Side-chain changes in a minibinder against an oak protein

A lysine on one of the target's helices stands out at this site, offering a positive charge beside a run of hydrophobic side chains and a strand with accessible backbone. The target is the Quercus protein listed as 2-phytyl-1, possibly a single domain of it, and the binder is a three-helix minibinder of 75 residues. All structures and outcomes here are computed from models of the interface, and none is measured.

Target sequence: MQLNDLLSLGQHRIWKRMTVSWTGAKMGDCALDLCCGSGDLAFLLSEKVGSNGKVIGLDFSKEQLSIASCRQGLAPNACYNNIEWVEGDALELPFSDGYFDAITMGYGLRNVVDKERAMQEMFRVLKPGSRISILDFNKSTQPFTNIIQIKEMIMDDFIQ

Starting binder: GKAEKRALKKALQQRLAAIIAKVVVDVLENAEYDEGESGLEILQRNQRKIVRKLEANPEFQRTRKALKKTHRELQ

Predicted structure:
């Protein structure tokens, strides 16, 4: 692994931490990591919400969730016990309306066939006034984070 | 009756969410970012663009107005 590869990995870790922080997730919250893959953002969310909170990592891929579960089991002192891995479809989330205090989505939106339906499902399961934080890449440049704070744009709890 | 108005409110909420989702996806997919732009600057610019597009969208305005009216009628 060359020095440039190590520096790039460091930048991605910073961007992932920023993505989680910008959701506003706090101790005791219930959070979703959508299209979680092998769990990077879910682990960071787990740290933010603490042992009295809950994280759900949802991905379509059983293989990715198996990797995530393995990584979770290797963590010392069972420090990620508050994460549940769920195999599921971003287009039909198996959760009730207004279930989550925070949602992250890392690198998954560009791979979803029906992005509008996935966004609608995220809006549906998110509590009014809460945030969705999406970590993505510009096609030709650096990773970036988009935060969608629904409260200001929708202006009402009617959307809930 | 009251049940019919609750069903109408739910349908309007779903319609509004669909309009917002379309605008958000459009903005995020077409976003271009300057080198050196901070994450906060990007977020603020995208949010302003989403708001502008929603305010200019006649269906958004009609749906939001109808939702507000239906909500008041259920008070």
């Amino acid at each position: 692994m060359q020095l440039n590869d190590l520096l790039s990995l460091g930048q991605h870790r910073i961007w992932k931490r920023m993505t989680v922080s910008w959701t506003g997730a706090k101790m005791g919250d219930c959070a979703l990591d959508l299209c979680c893959g092998s769990g990077d953002l879910a682990f960071l969310l787990s740290e933010k919400v603490g042992s009295n909170g809950k994280v759900i990592g949802l991905d379509f891929s059983k293989e990715q969730l198996s990797i995530a579960s393995c990584r979770q089991g290797l963590a010392p002192n069972a420090c990620y016990n508050n994460i549940e891995w769920v195999e599921g479809d971003a287009l039909e989330l198996p959760f009730s309306d207004g279930y989550f205090d925070a949602i992250t989505m890392g690198y998954g939106l560009r791979n979803v066939v029906d992005k509008e339906r996935a966004m609608q499902e995220m809006f549906r399961v998110l509590k009014p006034g809460s945030r969705i934080s999406i970590l993505d890449f510009n096609k030709s440049t650096q990773p970036f984070t988009n935060i969608i704070q629904i409260k200001e744009m929708i202006m009402d709890d009617f959307i809930q | 009756g009251k049940a019919e108005k609750r069903a109408l409110k739910k349908a309007l909420q779903q319609r509004l969410a669909a309009i917002i989702a379309k605008v958000v996806v459009d903005v995020l997919e077409n976003a271009e970012y300057d080198e050196g732009e901070s994450g906060l600057e990007i977020l603020q610019r995208n949010q302003r663009k989403i708001v502008r597009k929603l305010e200019a969208n006649p269906e958004f305005q009609r749906t939001r107005k109808a939702l507000k009216k239906t909500h008041r009628e259920l008070q």

At the start, binder helix 1 lies across target K115, E116, M119 and F123, with its E29 forming a salt bridge to K115. Helix 2 meets the target strand around F144 to I147, and helix 3 leans on target F158. Each mutant is compared with the parent sequence, meaning the best design up to that point.

H71F, in binder helix 3, ranks far lower than the parent sequence. The histidine rests against target F158, whereas the mutant cannot be placed on the target with confidence. Phenylalanine keeps a ring but gives up the polar nitrogens, which suggests that an aromatic ring alone is not enough here.

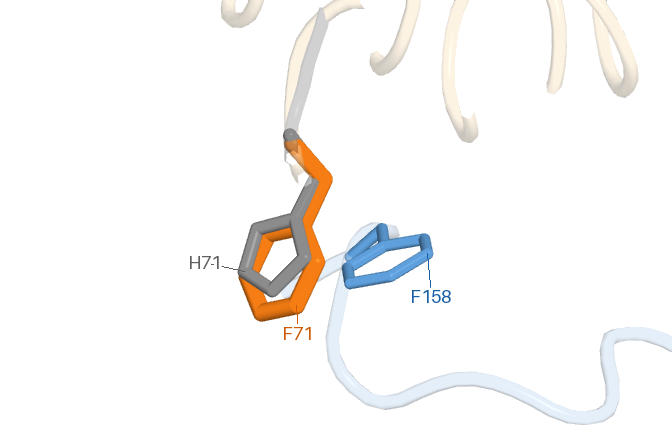
Binder H71F near target F158, laid onto the parent's pose, with the old side chain gray, the new one orange and target residues blue. Throughout, dashed lines are the polar contacts of just the one model drawn; the description keeps to bonds found in a majority of the models.

L28F, in helix 1, is computed to be unfavorable. The leucine sits against target N146, and with phenylalanine the model finds no reliable binding arrangement. A wider, more rigid ring may fit poorly where this helix meets the target strand.

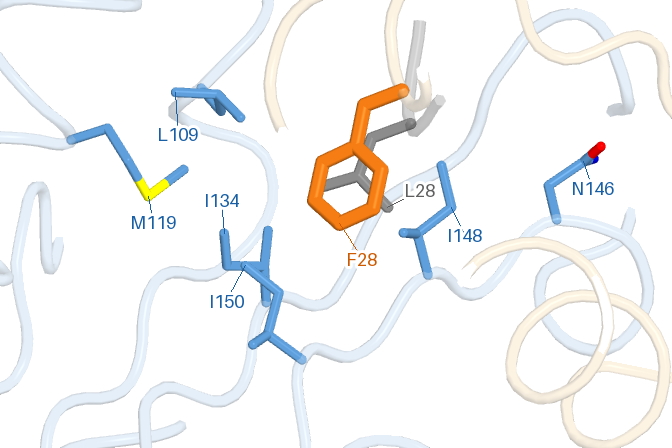
Binder L28F among target L109, M119, I134, N146, I148 and I150.

With G39T, in helix 2, the design is expected to be a much weaker binder. The glycine only grazes target W22 and T145, and the threonine mutant has no dependable placement. A branched side chain could crowd this close approach or strain the local backbone.

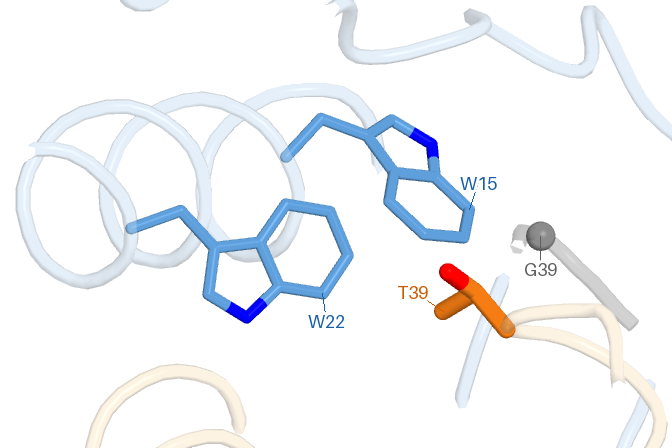
Binder G39T beside target W15 and W22.

K68M, in helix 3, ranks far lower. In the parent sequence the lysine lies against target F158. Methionine has a similar reach without the charge, so the charge may matter in this arrangement, but the mutant's position is too uncertain to show how.

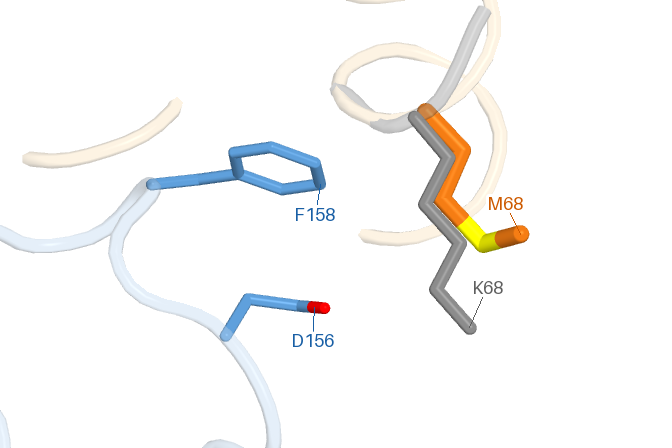
Binder K68M, laid onto the parent's pose, with target D156 and F158.

The combination of Q13T, A21M and K68V is computed to be strongly unfavorable. Beforehand, binder Q13 touches target F158 and I159, binder A21 sits against target E116 and M119, and binder K68 meets F158. No trustworthy complex emerges afterward. Methionine may be too large at 21, and threonine and valine suit helices less well than the residues they replace, but the effects cannot be separated.

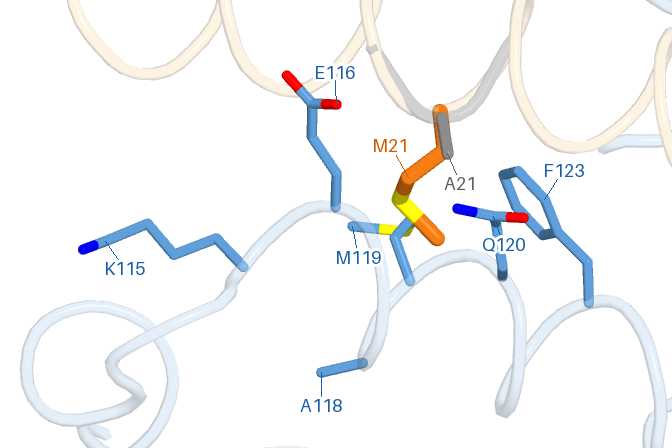
Binder A21M, laid onto the parent's pose, with target residues including E116, M119, Q120 and F123.

G39W ranks far below the parent sequence. The glycine's faint contact with target W22 and T145 gives way to an unresolved binding arrangement. Since both modest threonine and bulky tryptophan fare badly, the likely requirement is for very little side chain, or for the backbone freedom of glycine.

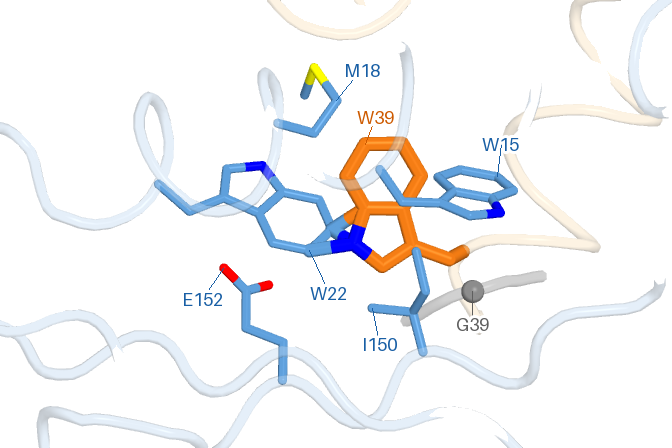
Binder G39W with target W15, M18, W22, I150 and E152.

Y33I, in the loop after helix 1, is expected to give a stronger binder. Isoleucine lies against target N138 and F144 just as tyrosine does, so the contacts do not explain the gain. A compact aliphatic group may simply settle better against the F144 ring. This mutant becomes the parent sequence.

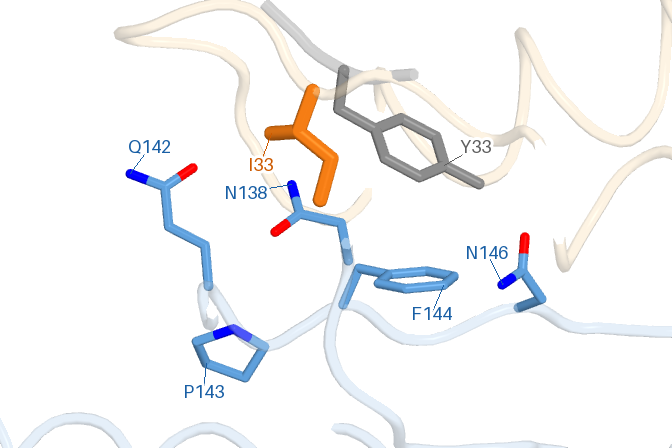
Binder Y33I near target N138, Q142, P143, F144 and N146.

Together, I33Y, L43S and Q61R rank higher, and all three are carried forward. Position 33 returns to tyrosine with the same partners. In helix 2, L43, which in this parent touches target W22, becomes a serine that hydrogen-bonds to the backbone of target T145. Position 61 in helix 3 has no lasting target contact in either form. The binder also shifts, bringing its L67 against target I159. A small hydroxyl suits an exposed strand backbone and is a plausible source of the gain, though this mutant does not isolate it.

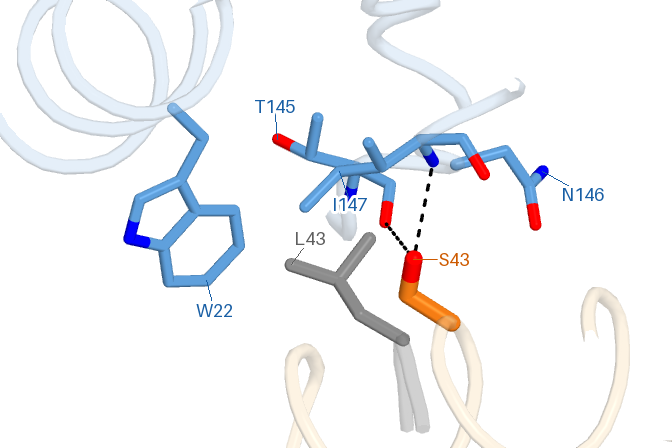
Binder L43S with target W22, T145, N146 and I147.

R64S, in helix 3, ranks lower. The arginine has no persistent partner on the target, and the serine merely brushes target F158, so the contacts offer little explanation. Serine's weaker tendency to form a helix may contribute.

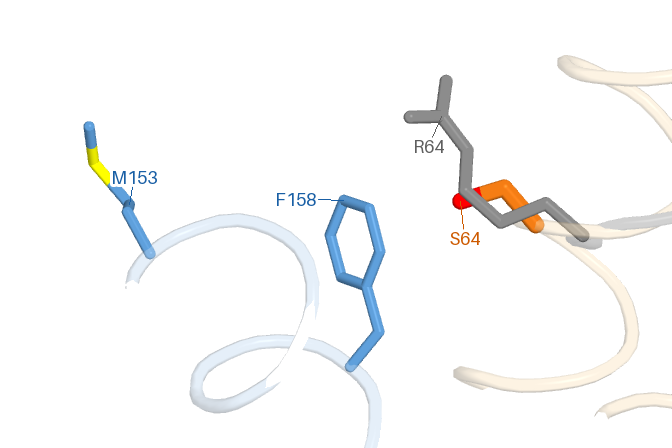
Binder R64S near target M153 and F158.

A mutant carrying I20F, L67I and H71Y is expected to be a far weaker binder. In helix 1, F20 keeps the isoleucine's partners, target F123, I150 and I154. In helix 3, position 67 trades its contact with target I159 for a glancing one with F158, while Y71 stays on I159 as the histidine does. Crowding at 20 or looser packing at 67 could be responsible, but no single change can be blamed.

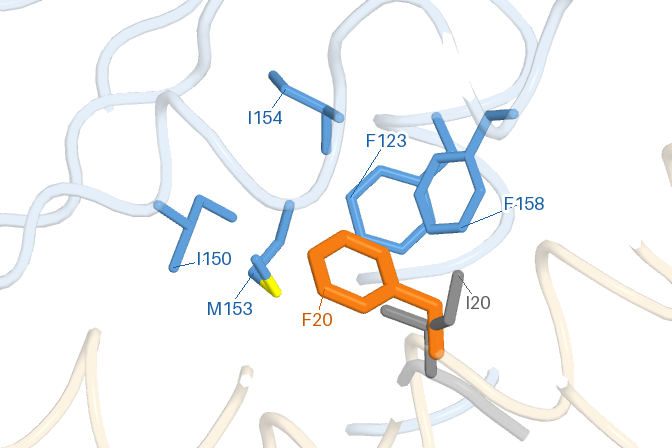
Binder I20F among target F123, I150, M153, I154 and F158.

V25K, in helix 1, is computed to be highly unfavorable. The valine nestles against target K115 and E116, and the lysine mutant has no convincing docked position. Although these target residues are charged, valine probably covers their hydrocarbon stems. Lysine would replace that compact cover and bring a like charge close to K115.

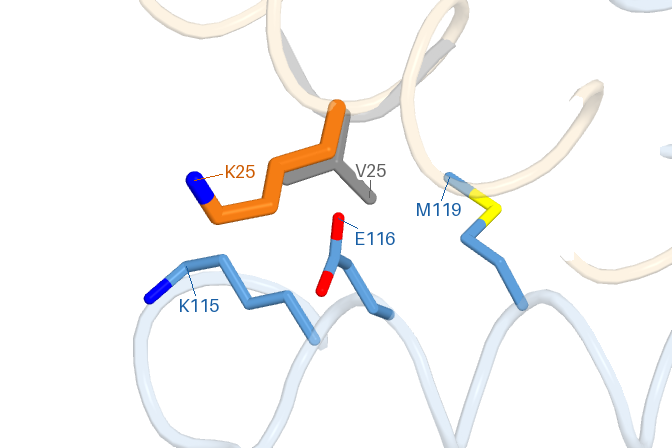
Binder V25K with target K115, E116 and M119.

S43F ranks much lower than the parent sequence. The hydrogen bond to the target T145 backbone disappears, and the ring lies on target W22 and I147 instead. The binder moves, so that its Q13 touches target F158 and bonds to that residue's backbone, while its L67 leaves target I159. The new contacts apparently do not make up for the losses, which supports a small polar residue at 43.

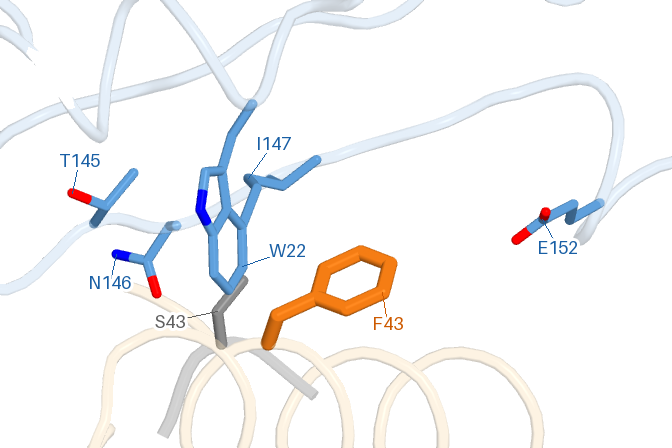
Binder S43F with target W22, T145, N146, I147 and E152.

R72Y, near the end of helix 3, leaves the ranking about the same and is not kept. Neither side chain holds a steady contact with the target. Elsewhere, binder I20 loses target I154 and binder L67 loses target I159, which hints that neither contact is essential.

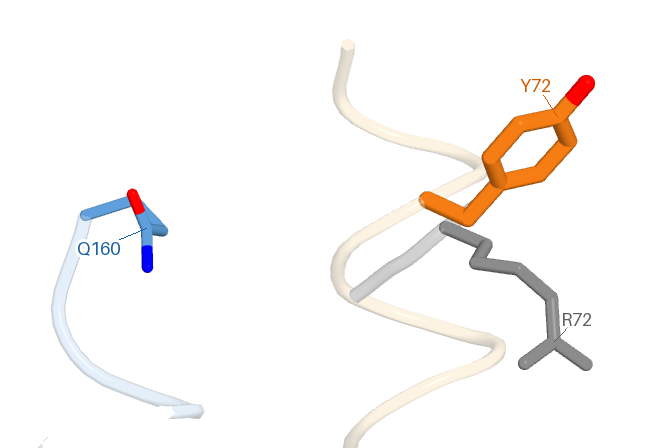
Binder R72Y near target Q160.

I20A is computed to be favorable and enters the parent sequence. Isoleucine presses on target F123, I150 and I154, whereas alanine scarcely reaches them. In exchange, binder A21 gains contact with target E116, and binder F60 with target M153. Less bulk may let the neighboring surfaces settle closer, and alanine also favors a helix. This reading fits the poor result of the mutant containing I20F.

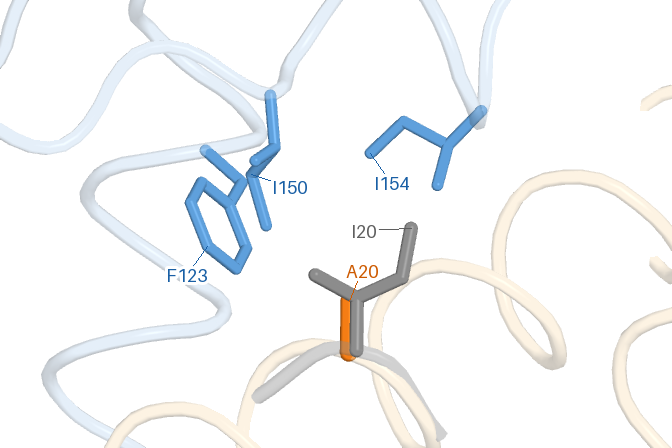
Binder I20A facing target F123, I150 and I154.

Making A21I, I50V and L54Y at once gives a design that ranks far lower. Binder position 21 keeps target M119 and Q120 but exchanges E116 for F123. In helix 2, position 50 moves from target I150 to M153, and Y54 stays on M153 while adding a hydrogen bond to the target E152 backbone. The binder shifts and its R64 reaches target M155, but its L16 leaves I154, its V51 leaves M153 and its Q47 loses a bond to the Q149 backbone. The changes seem jointly to unseat a close fit, with the share of each unknown.

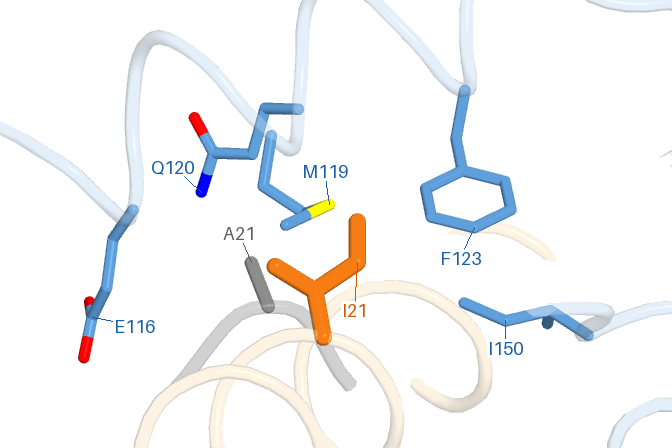
Binder A21I among target E116, M119, Q120, F123 and I150.

K68G is computed to be roughly neutral, and the parent sequence stays as it is. Neither lysine nor glycine makes a sustained target contact here. The contrast with K68M may reflect the different parents, since binder K68 lies on target F158 in the starting design and no longer does so in this one.

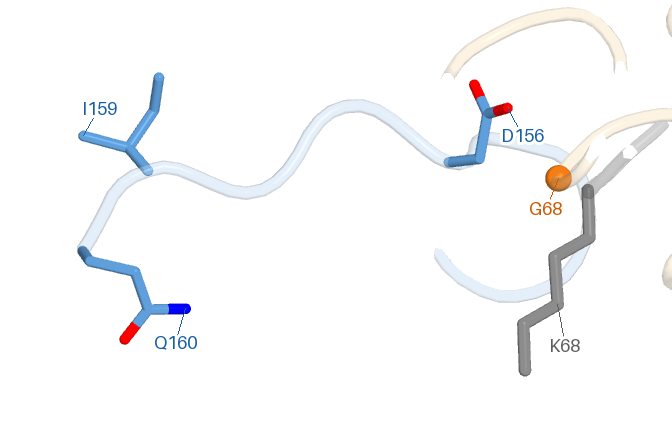
Binder K68G near target D156, I159 and Q160.

The best design overall carries I20A, L43S and Q61R, with the original tyrosine at 33. It ranks far higher than the start, and its interface is predicted with confidence.

Final binder: GKAEKRALKKALQQRLAAIAAKVVVDVLENAEYDEGESGLEISQRNQRKIVRKLEANPEFRRTRKALKKTHRELQ

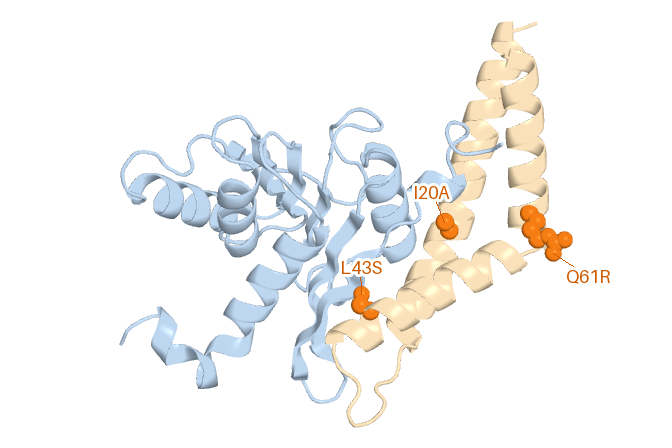
The whole final complex, with the target pale blue, the binder pale orange and side chains that differ from the start as orange spheres.

The predictions favor a binder whose helix 1 presents compact nonpolar side chains: alanine at 20 and 21, V24 against target M119 and I148, V25 against K115 and E116, and leucines at 16 and 28 against I154 and N146. Binder E29 supplies the negative partner for target K115, and loop position 33 covers target N138 and F144 with either tyrosine or isoleucine, the latter ranking higher in the only direct comparison.

Along helix 2, the favored pattern is polar side chains that follow the target chain, with S43 bonding to the backbone of T145 and I147, N46 to N146, and Q47 to the backbone of Q149. Hydrophobic binder residues flank them: L40 on target W22, I42 on F144, I50 on I150, and V51, L54 and helix 3's F60 around M153. Many of these positions are not varied alone, so their roles rest on the modelled structure. The predictions argue against replacing the binder's G39, putting a positive charge at 25, or placing phenylalanine at 28 or 43, and less directly against added bulk at 20 and 21. Helix 3 tolerates some changes away from the target, but R64S ranks lower, and H71F and K68M rank far lower when those positions lie on target F158.